# Reshaping an antibody against a YCII-related protein

Our target is a YCII-related domain-containing protein from Actinomycetes.

Target sequence: MKHFVVTLEFTGTSMDQEVSAAQAAFAHRLYNKGALVLAGPFGDGEGGMAVLRCDSLEQAEKLYRDSPVIRSGHATFKVREWKVLLGEI

Starting antibody Fv, numbered sequentially along each chain: VH: QVQLQQSGPDVVRPGVSVKISCKGSGYTLNNGPFHWVKQSHAKSLEWIGVIIARFNKIKYNQKFKGKAAITVDKSSSTAYLELARLTSEDSAIYYCASESDDDDSEYWGQGTSVTVSS VL: DIVLTQSPATLSVTPGDSVSLSCRASQTISVGLHWYQQKSHESPRLLIKYANQLDSGIPSRFSGSGSGTDFTLSINSVETEDFGMYFCQQLFFRQYTFGAGTKLELK

Structure prediction before any mutation:
């Protein structure tokens, strides 16, 4: 099982409460399924990061393409494989 | 179509163990989280634990550590709950539940009644 | 431990009434709350996911709202098949707690 870093950049359009709630639900669902290891906004408020546990880059991209903030156009994302050398996850 | 079929009711003596089965039908049933839940007659539902076999993750409710053991046989699409050193407090209906990875549907077994009597 | 408090314990209604069931968490759980229905001698049935997402196949007269600590399940125009027990469940980061339930019964 491989790890992937997802970085999100917000497009600058304001998110309403409905999109924010849907994104929280998306994150909780993935975490409870075991596919999401870590997630949170950057301190500057311009985006966020998540760590995924998936079999391939294609699977990680497909999974996060369904994110509410991505589907609604409030963010764009990039995914990179992350080979963990130090730490526990 | 996913269906969860649980083993039949058990009436057992205090101090023994019981092992409840939950057999899934449908593809890849064991890819998503697989939960066990206890329901006493007049009481709310209590979560026992979850196994996510795909990621080798097992987590138990602290109340059930040492009481419950959750395992999965992937080849038969069957999950198991073993309850040890039974007392009358373990008398309940036990449910399995799973979430499909493909469509996020949640499926519940029909429940297994366990009665611990002297 | 996160405690869920459901109120009222029993709600007696006539078909056609609209009702609201309350679930309050002892600490914030964001939107990590499900609602279940359980009829006599049946397994629980998922109604609402993550506070406000209607599960597939559930009638649109059911809806959920809330976030943080206060959550509501609403039934617009109760039907006879809606009588039974309703449970909330919190699922904050793979920790799962159920409320004691609300019984919805015919007046």
């Amino acid at each position: 099982m491989k790890h992937f870093v997802v970085t999100l950049e917000f497009t600058g359009t304001s998110m309403d409460q409905e999109v924010s709630a849907a994104q929280a639900a998306f994150a909780h669902r993935l975490y409870n399924k075991g596919a999401l290891v870590l997630a949170g906004p950057f301190g500057d408020g311009e985006g966020g990061m998540a760590v995924l546990r998936c079999d391939s880059l294609e699977q990680a991209e497909k999974l996060y393409r369904d994110s509410p903030v991505i589907r609604s156009g409030h963010a764009t994302f990039k995914v990179r494989e992350w080979k963990v050398l130090l730490g526990e996850i | 179509q996913v269906q969860l079929q649980q083993s039949g009711p058990d009436v057992v003596r205090p101090g023994v163990s019981v092992k409840i089965s939950c057999k899934g039908s449908g593809y890849t049933l064991n890819n998503g989280p697989f939960h066990w839940v206890k329901q006493s007659h007049a009481k709310s539902l209590e979560w026992i634990g979850v196994i996510i076999a795909r990621f080798n993750k097992i987590k138990y409710n602290q109340k059930f550590k040492g009481k419950a053991a959750i395992t999965v046989d992937k080849s038969s699409s069957t999950a198991y709950l073993e309850l040890a050193r039974l007392t009358s407090e373990d008398s309940a209906i036990y449910y399995c539940a799973s979430e499909s990875d493909d469509d996020d549907s949640e499926y519940w077994g029909q429940g297994t009644s366990v009665t611990v009597s002297s | 431990d996160i405690v869920l408090t459901q109120s009222p314990a029993t709600l007696s209604v006539t078909p056609g009434d609209s009702v609201s069931l309350s679930c309050r968490a002892s600490q914030t759980i964001s939107v990590g709350l499900h609602w279940y229905q359980q009829k006599s001698h049946e397994s629980p049935r998922l109604l609402i996911k993550y506070a406000n997402q209607l599960d597939s196949g559930i009638p649109s007269r059911f809806s959920g709202s809330g976030s943080g600590t206060d959550f509501t399940l609403s039934i617009n125009s109760v039907e006879t098949e809606d009588f039974g027990m309703y449970f909330c469940q919190q699922l904050f980061f793979r920790q799962y707690t159920f409320g004691a339930g609300t019984k919805l019964e015919l007046k």

All the structures and outcomes here are computed predictions, not laboratory measurements.

## 1. VH p.Lys57Ile

We begin in CDR-H2, where VH Lys57 holds its positive charge near the equally positive target Arg53. Replacing it with isoleucine is predicted to strengthen binding, so this design becomes the incumbent, the best so far and the one we build on.

Ile57 only grazes target Gly34 and Arg53, which suggests that the gain comes from relieving repulsion. New contacts from VH Phe55 to target Lys33, and from VH Asp104 to target Arg29, may also help.

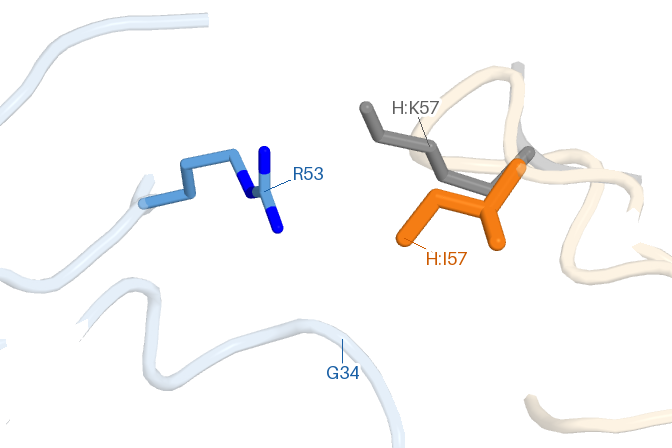
VH p.Lys57Ile beside target Gly34 and Arg53, with the old side chain gray, the new one orange and target residues blue. In every panel, a dashed line is a polar contact in that particular model; the text goes by what most predictions agree on, which may be fewer bonds.

## 2. VH p.Phe55Asn

In the same loop, VH Phe55 lies across target Met1, Lys33, Gly34, Ala35 and Arg53. What happens with asparagine here? Predicted affinity falls, and we keep phenylalanine.

Asn55 rests against target Gly34 and hydrogen-bonds to its backbone, while its own backbone bonds to target Arg53. Those bonds apparently cannot replace the broad coverage of a ring.

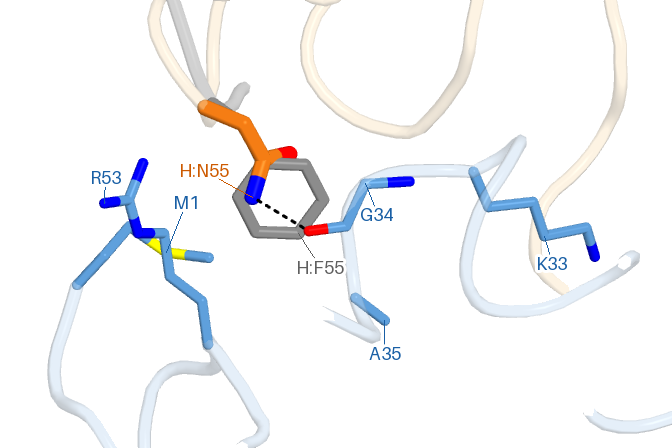
VH p.Phe55Asn among target Met1, Lys33, Gly34, Ala35 and Arg53.

## 3. VL p.Ser30Trp

Over in CDR-L1, VL Ser30 just brushes target Ala24 and His28. With tryptophan in its place, predicted binding stays about level, and the incumbent stands.

The large ring does settle against target His28, but added bulk at this position seems to be worth little.

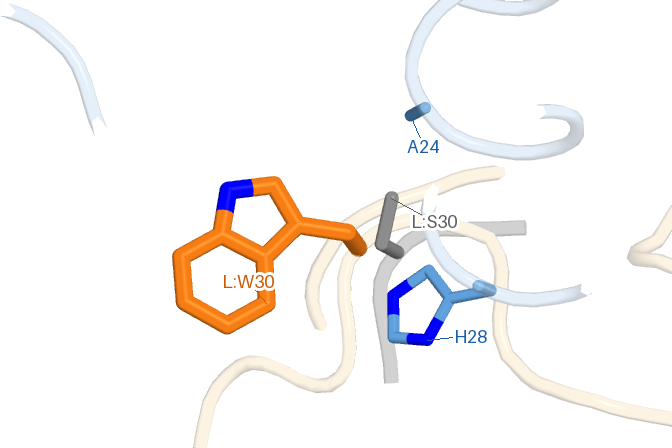
VL p.Ser30Trp near target Ala24 and His28.

## 4. VH p.Ser100Asp

Now we put aspartate in CDR-H3 at VH Ser100, whose backbone hydrogen-bonds to target Lys33. The model sees essentially no difference in binding, so serine stays.

Asp100 makes the same bond and gains no salt bridge. A backbone contact probably cares little about which side chain comes with it.

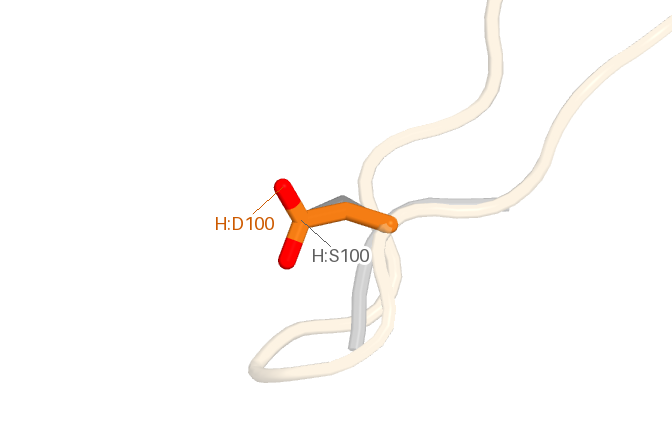
VH p.Ser100Asp, with no target residue close enough to be drawn.

## 5. VH p.Arg54Lys/p.Asp101Tyr

Here two changes come together. VH Arg54 in CDR-H2 forms a salt bridge with target Asp55, while VH Asp101 in CDR-H3 skims target Lys33. With lysine and tyrosine, respectively, predicted affinity holds steady, and neither is adopted.

Lys54 gives up the bridge and leans on target Met1. Tyr101 lies against target Lys33 and bonds to it through the backbone. Both changes could be harmless, or a gain could be masking a loss.

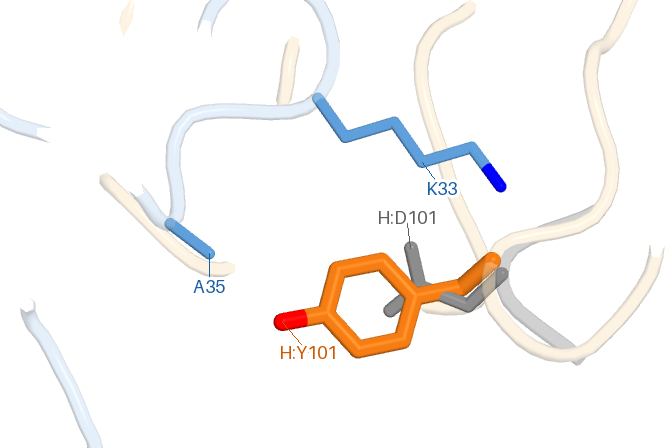
VH p.Asp101Tyr beside target Lys33 and Ala35.

## 6. VH p.Arg54Met/p.Asp101Glu

Take the same pair again: VH Arg54, bridging to target Asp55, becomes methionine, and VH Asp101, at the fringe of target Lys33, becomes glutamate. This design is less likely to bind, by the model, and we set it aside.

Met54 finds no lasting contact, while Glu101 remains as peripheral as aspartate. Losing the positive charge near target Asp55 is the likelier cause, since lysine retains that charge, but the paired changes leave this unproven.

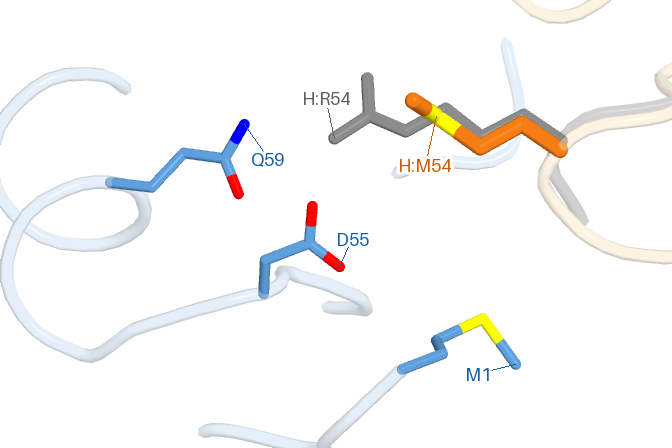
VH p.Arg54Met near target Met1, Asp55 and Gln59.

## 7. VL p.Tyr50Leu

VL Tyr50, in CDR-L2, sits along a target helix at Ala25, His28 and Arg29. Swapping in leucine leaves predicted binding much as it is, so we retain tyrosine.

Leu50 still meets target Ala25 and His28 but loses Arg29. A smaller hydrophobic group appears able to do most of this job.

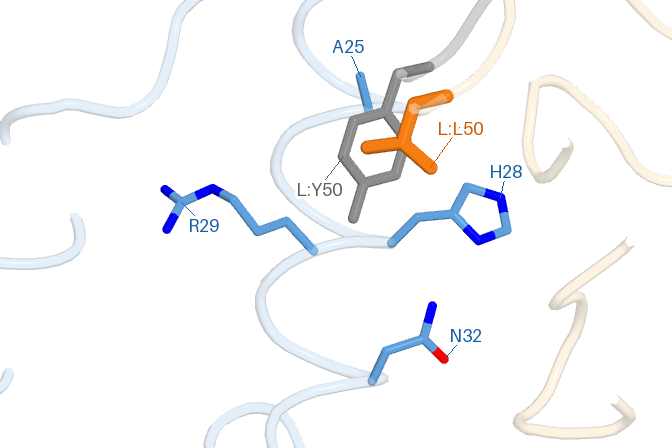
VL p.Tyr50Leu with target Ala25, His28, Arg29 and Asn32.

## 8. VL p.Leu91Ile

In CDR-L3, the backbone of VL Leu91 hydrogen-bonds to target Asn32. Its isomer, isoleucine, has no clear effect on predicted affinity and is not carried forward.

The backbone bond survives. VL Tyr96 gains a hydrogen bond to target Asn32, while VH Phe55 loses its packing against target Lys33, as does VL Phe93 against target Tyr31. These shifts may cancel out.

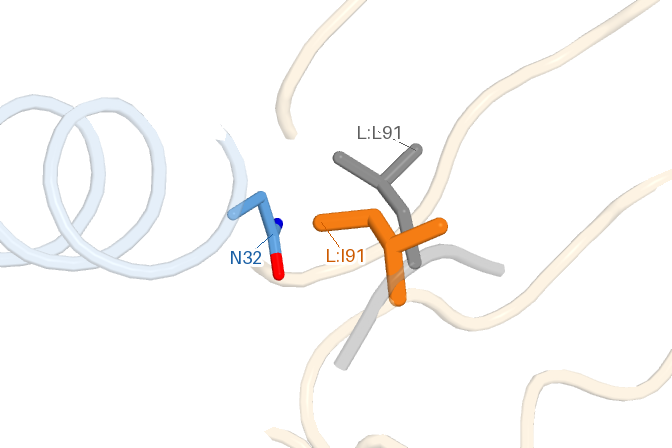
VL p.Leu91Ile next to target Asn32.

## 9. VL p.Ser30Asp

Back to VL Ser30 and its faint contact with target Ala24 and His28, this time trying aspartate. Predicted affinity rises, and Asp30 joins VH Ile57 in the incumbent.

Aspartate both presses against target His28 and hydrogen-bonds to it. Because tryptophan offers packing without a benefit, the polar partnership is the likely difference. Elsewhere, VH Asp103 gains a backbone bond to target Lys33, and VH Asp104 stops packing against target Arg29.

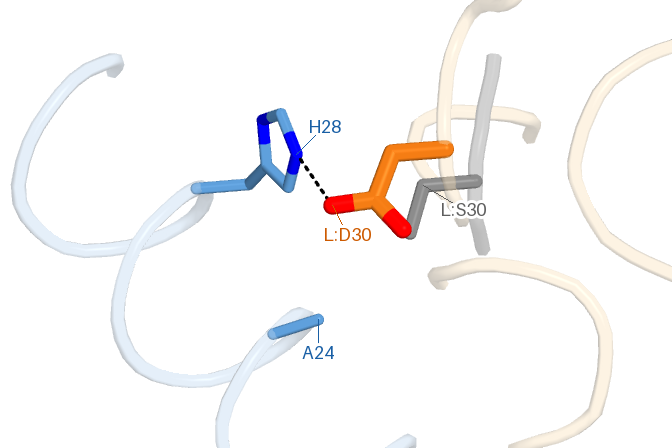
VL p.Ser30Asp near target Ala24 and His28.

## 10. VL p.Phe93Ala

VL Phe93, in CDR-L3, rests on target Tyr31. Suppose we trim it to alanine. The design is about as likely to bind, by the model, and the incumbent remains.

Ala93 has no stable contact, so the ring may be dispensable, or its loss may be offset. VH Glu99 now meets target Lys33, VL Tyr50 and Tyr96 hydrogen-bond to target Asn32, and VL Arg94 no longer sits near the like charge of target Arg53.

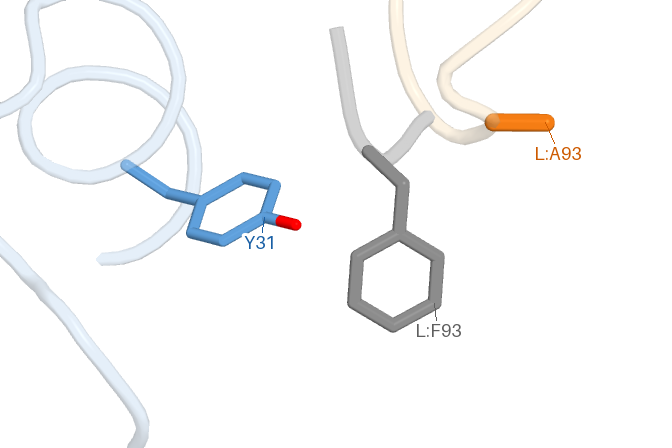
VL p.Phe93Ala beside target Tyr31.

## 11. VL p.Tyr96Phe

Further along CDR-L3, VL Tyr96 scarcely reaches target Asn32. Phenylalanine removes its hydroxyl group. Predicted affinity hardly moves, and tyrosine stays.

Phe96 fits against target Asn32, and VH Arg54 picks up contact with target Met1. The hydroxyl seems unnecessary, though the contacts do not explain why the extra packing earns nothing.

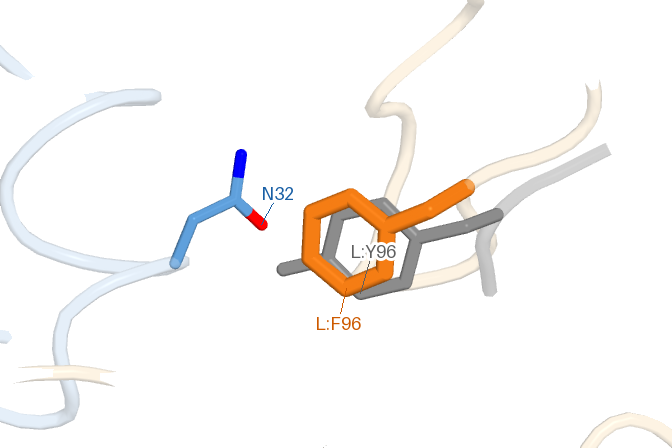
VL p.Tyr96Phe next to target Asn32.

## 12. VL p.Gly32Ala/p.Phe93Leu

VL Gly32 in CDR-L1 has no consistent target contact, and VL Phe93 still lies on target Tyr31. Changing them to alanine and leucine is predicted to strengthen binding, and both enter the incumbent.

Ala32 now nestles against target His28, while Leu93 maintains the contact with target Tyr31. The added methyl may fill a small gap or steady the loop, but neither change is tested alone, so the credit belongs to the pair.

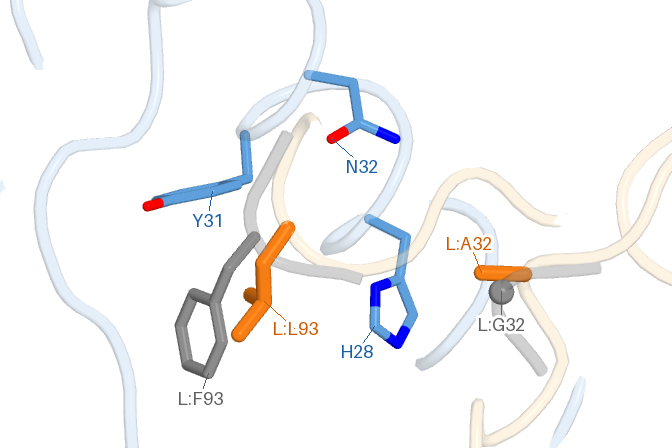
VL p.Gly32Ala/p.Phe93Leu with target His28, Tyr31 and Asn32.

## 13. VH p.Pro33Gln

We turn to CDR-H1, where VH Pro33 sits against target Lys33, and try glutamine. Binding is predicted to be about the same, so we keep proline.

Gln33 exchanges that contact for a hydrogen bond to the backbone of target Asn32, and VL Arg94 gains one to target Tyr31. It looks like an even trade.

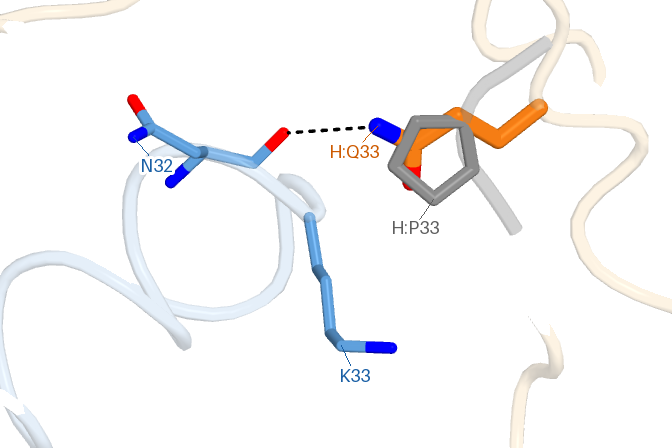
VH p.Pro33Gln near target Asn32 and Lys33.

## 14. VH p.Phe55His

Recall that VH Phe55 spans target Met1, Lys33, Gly34, Ala35 and Arg53. How does histidine fare? Predicted affinity is essentially unchanged, and the incumbent holds.

His55 covers target Met1, Gly34 and Arg53 and makes the same kinds of hydrogen bond as asparagine. VL Arg94 also loses its closeness to target Arg53. Histidine and asparagine are both polar, so their different outcomes suggest that a flat ring is what matters.

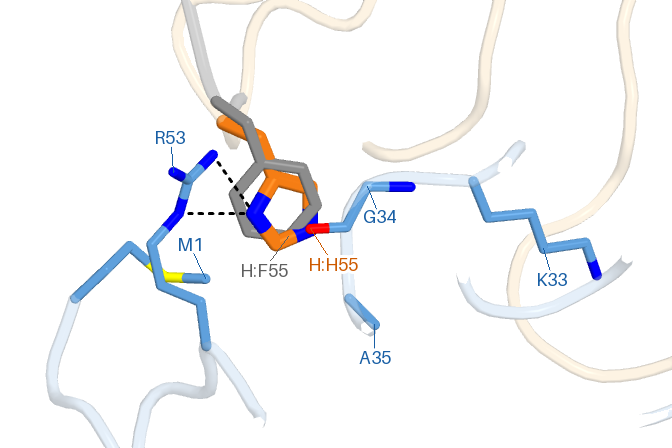
VH p.Phe55His among target Met1, Lys33, Gly34, Ala35 and Arg53.

## 15. VH p.Pro33Ile

VH Pro33, resting on target Lys33, now becomes isoleucine. The model expects similar binding, and proline stays.

Ile33 preserves the contact, and VH Glu99 gains a salt bridge to target Lys33. That bridge may yield little because burying charged groups costs them their interactions with water.

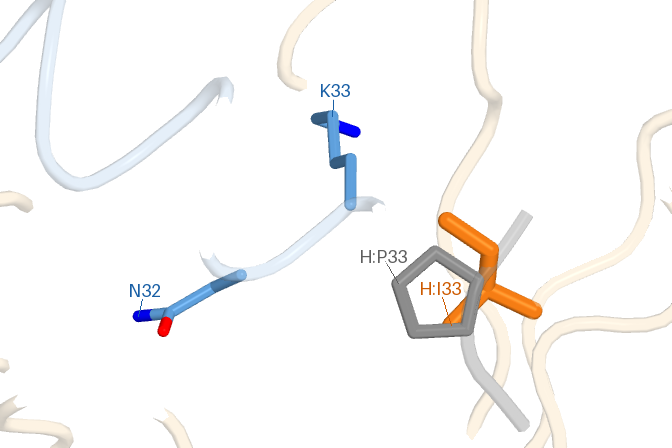
VH p.Pro33Ile near target Asn32 and Lys33.

## 16. VH p.Ser100Glu/p.Asp101Glu

VH Ser100 bonds through its backbone to target Lys33, which VH Asp101 only brushes. Making both glutamate leaves predicted affinity about where it is, and we adopt neither.

The contacts are also unchanged. Neither longer side chain forms a salt bridge, which may be why the extra negative charge brings no benefit.

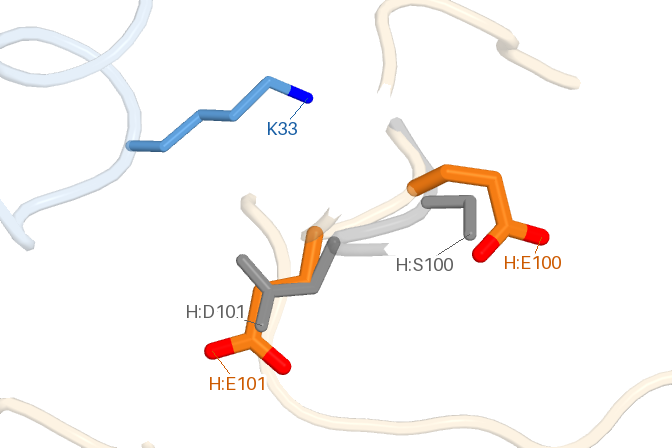
VH p.Ser100Glu/p.Asp101Glu beside target Lys33.

## The design we end with

The overall best is design 12, carrying VH p.Lys57Ile and VL p.Ser30Asp/p.Gly32Ala/p.Phe93Leu. By the model, it is far more likely to bind than the starting antibody, and its interface is predicted with confidence.

Its sequence: VH: QVQLQQSGPDVVRPGVSVKISCKGSGYTLNNGPFHWVKQSHAKSLEWIGVIIARFNIIKYNQKFKGKAAITVDKSSSTAYLELARLTSEDSAIYYCASESDDDDSEYWGQGTSVTVSS VL: DIVLTQSPATLSVTPGDSVSLSCRASQTIDVALHWYQQKSHESPRLLIKYANQLDSGIPSRFSGSGSGTDFTLSINSVETEDFGMYFCQQLFLRQYTFGAGTKLELK

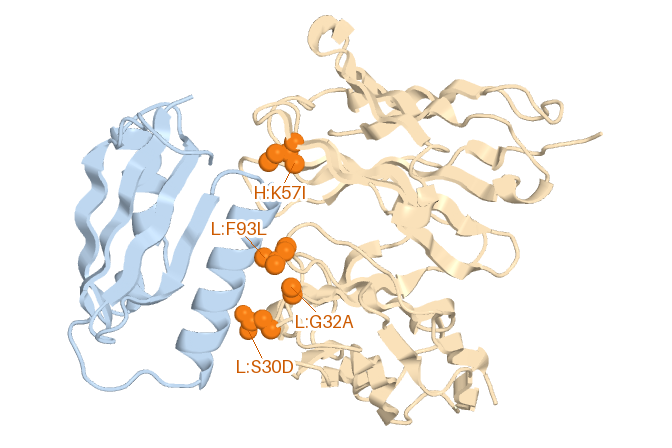
The whole final complex, with the target pale blue, the antibody pale orange and the side chains that differ from the start as orange spheres.

## What this target wants

So what do the predictions favor? Along the target helix, they favor close company for His28: a hydrogen-bonding aspartate at VL 30, a hydrophobic tyrosine or leucine at VL 50, and a small alanine at VL 32, paired with leucine at VL 93 against target Tyr31. VL Val31, Phe92 and Arg94 also line this helix, though we never vary them.

Around target Met1, Gly34 and Arg53, they favor a ring at VH 55, either phenylalanine or histidine, and an uncharged residue such as isoleucine at VH 57. A positive side chain at VH 54, near target Asp55, is probably worth keeping. VH 100 and VL 91 hold target Lys33 and Asn32 through their backbones and, like VH 33, tolerate the alternatives tried.

The predictions argue against lysine at VH 57 facing target Arg53, against a small amide at VH 55 and, less certainly, against neutralizing VH 54. They offer no reward for mere bulk at VL 30 or for more acid at VH 100.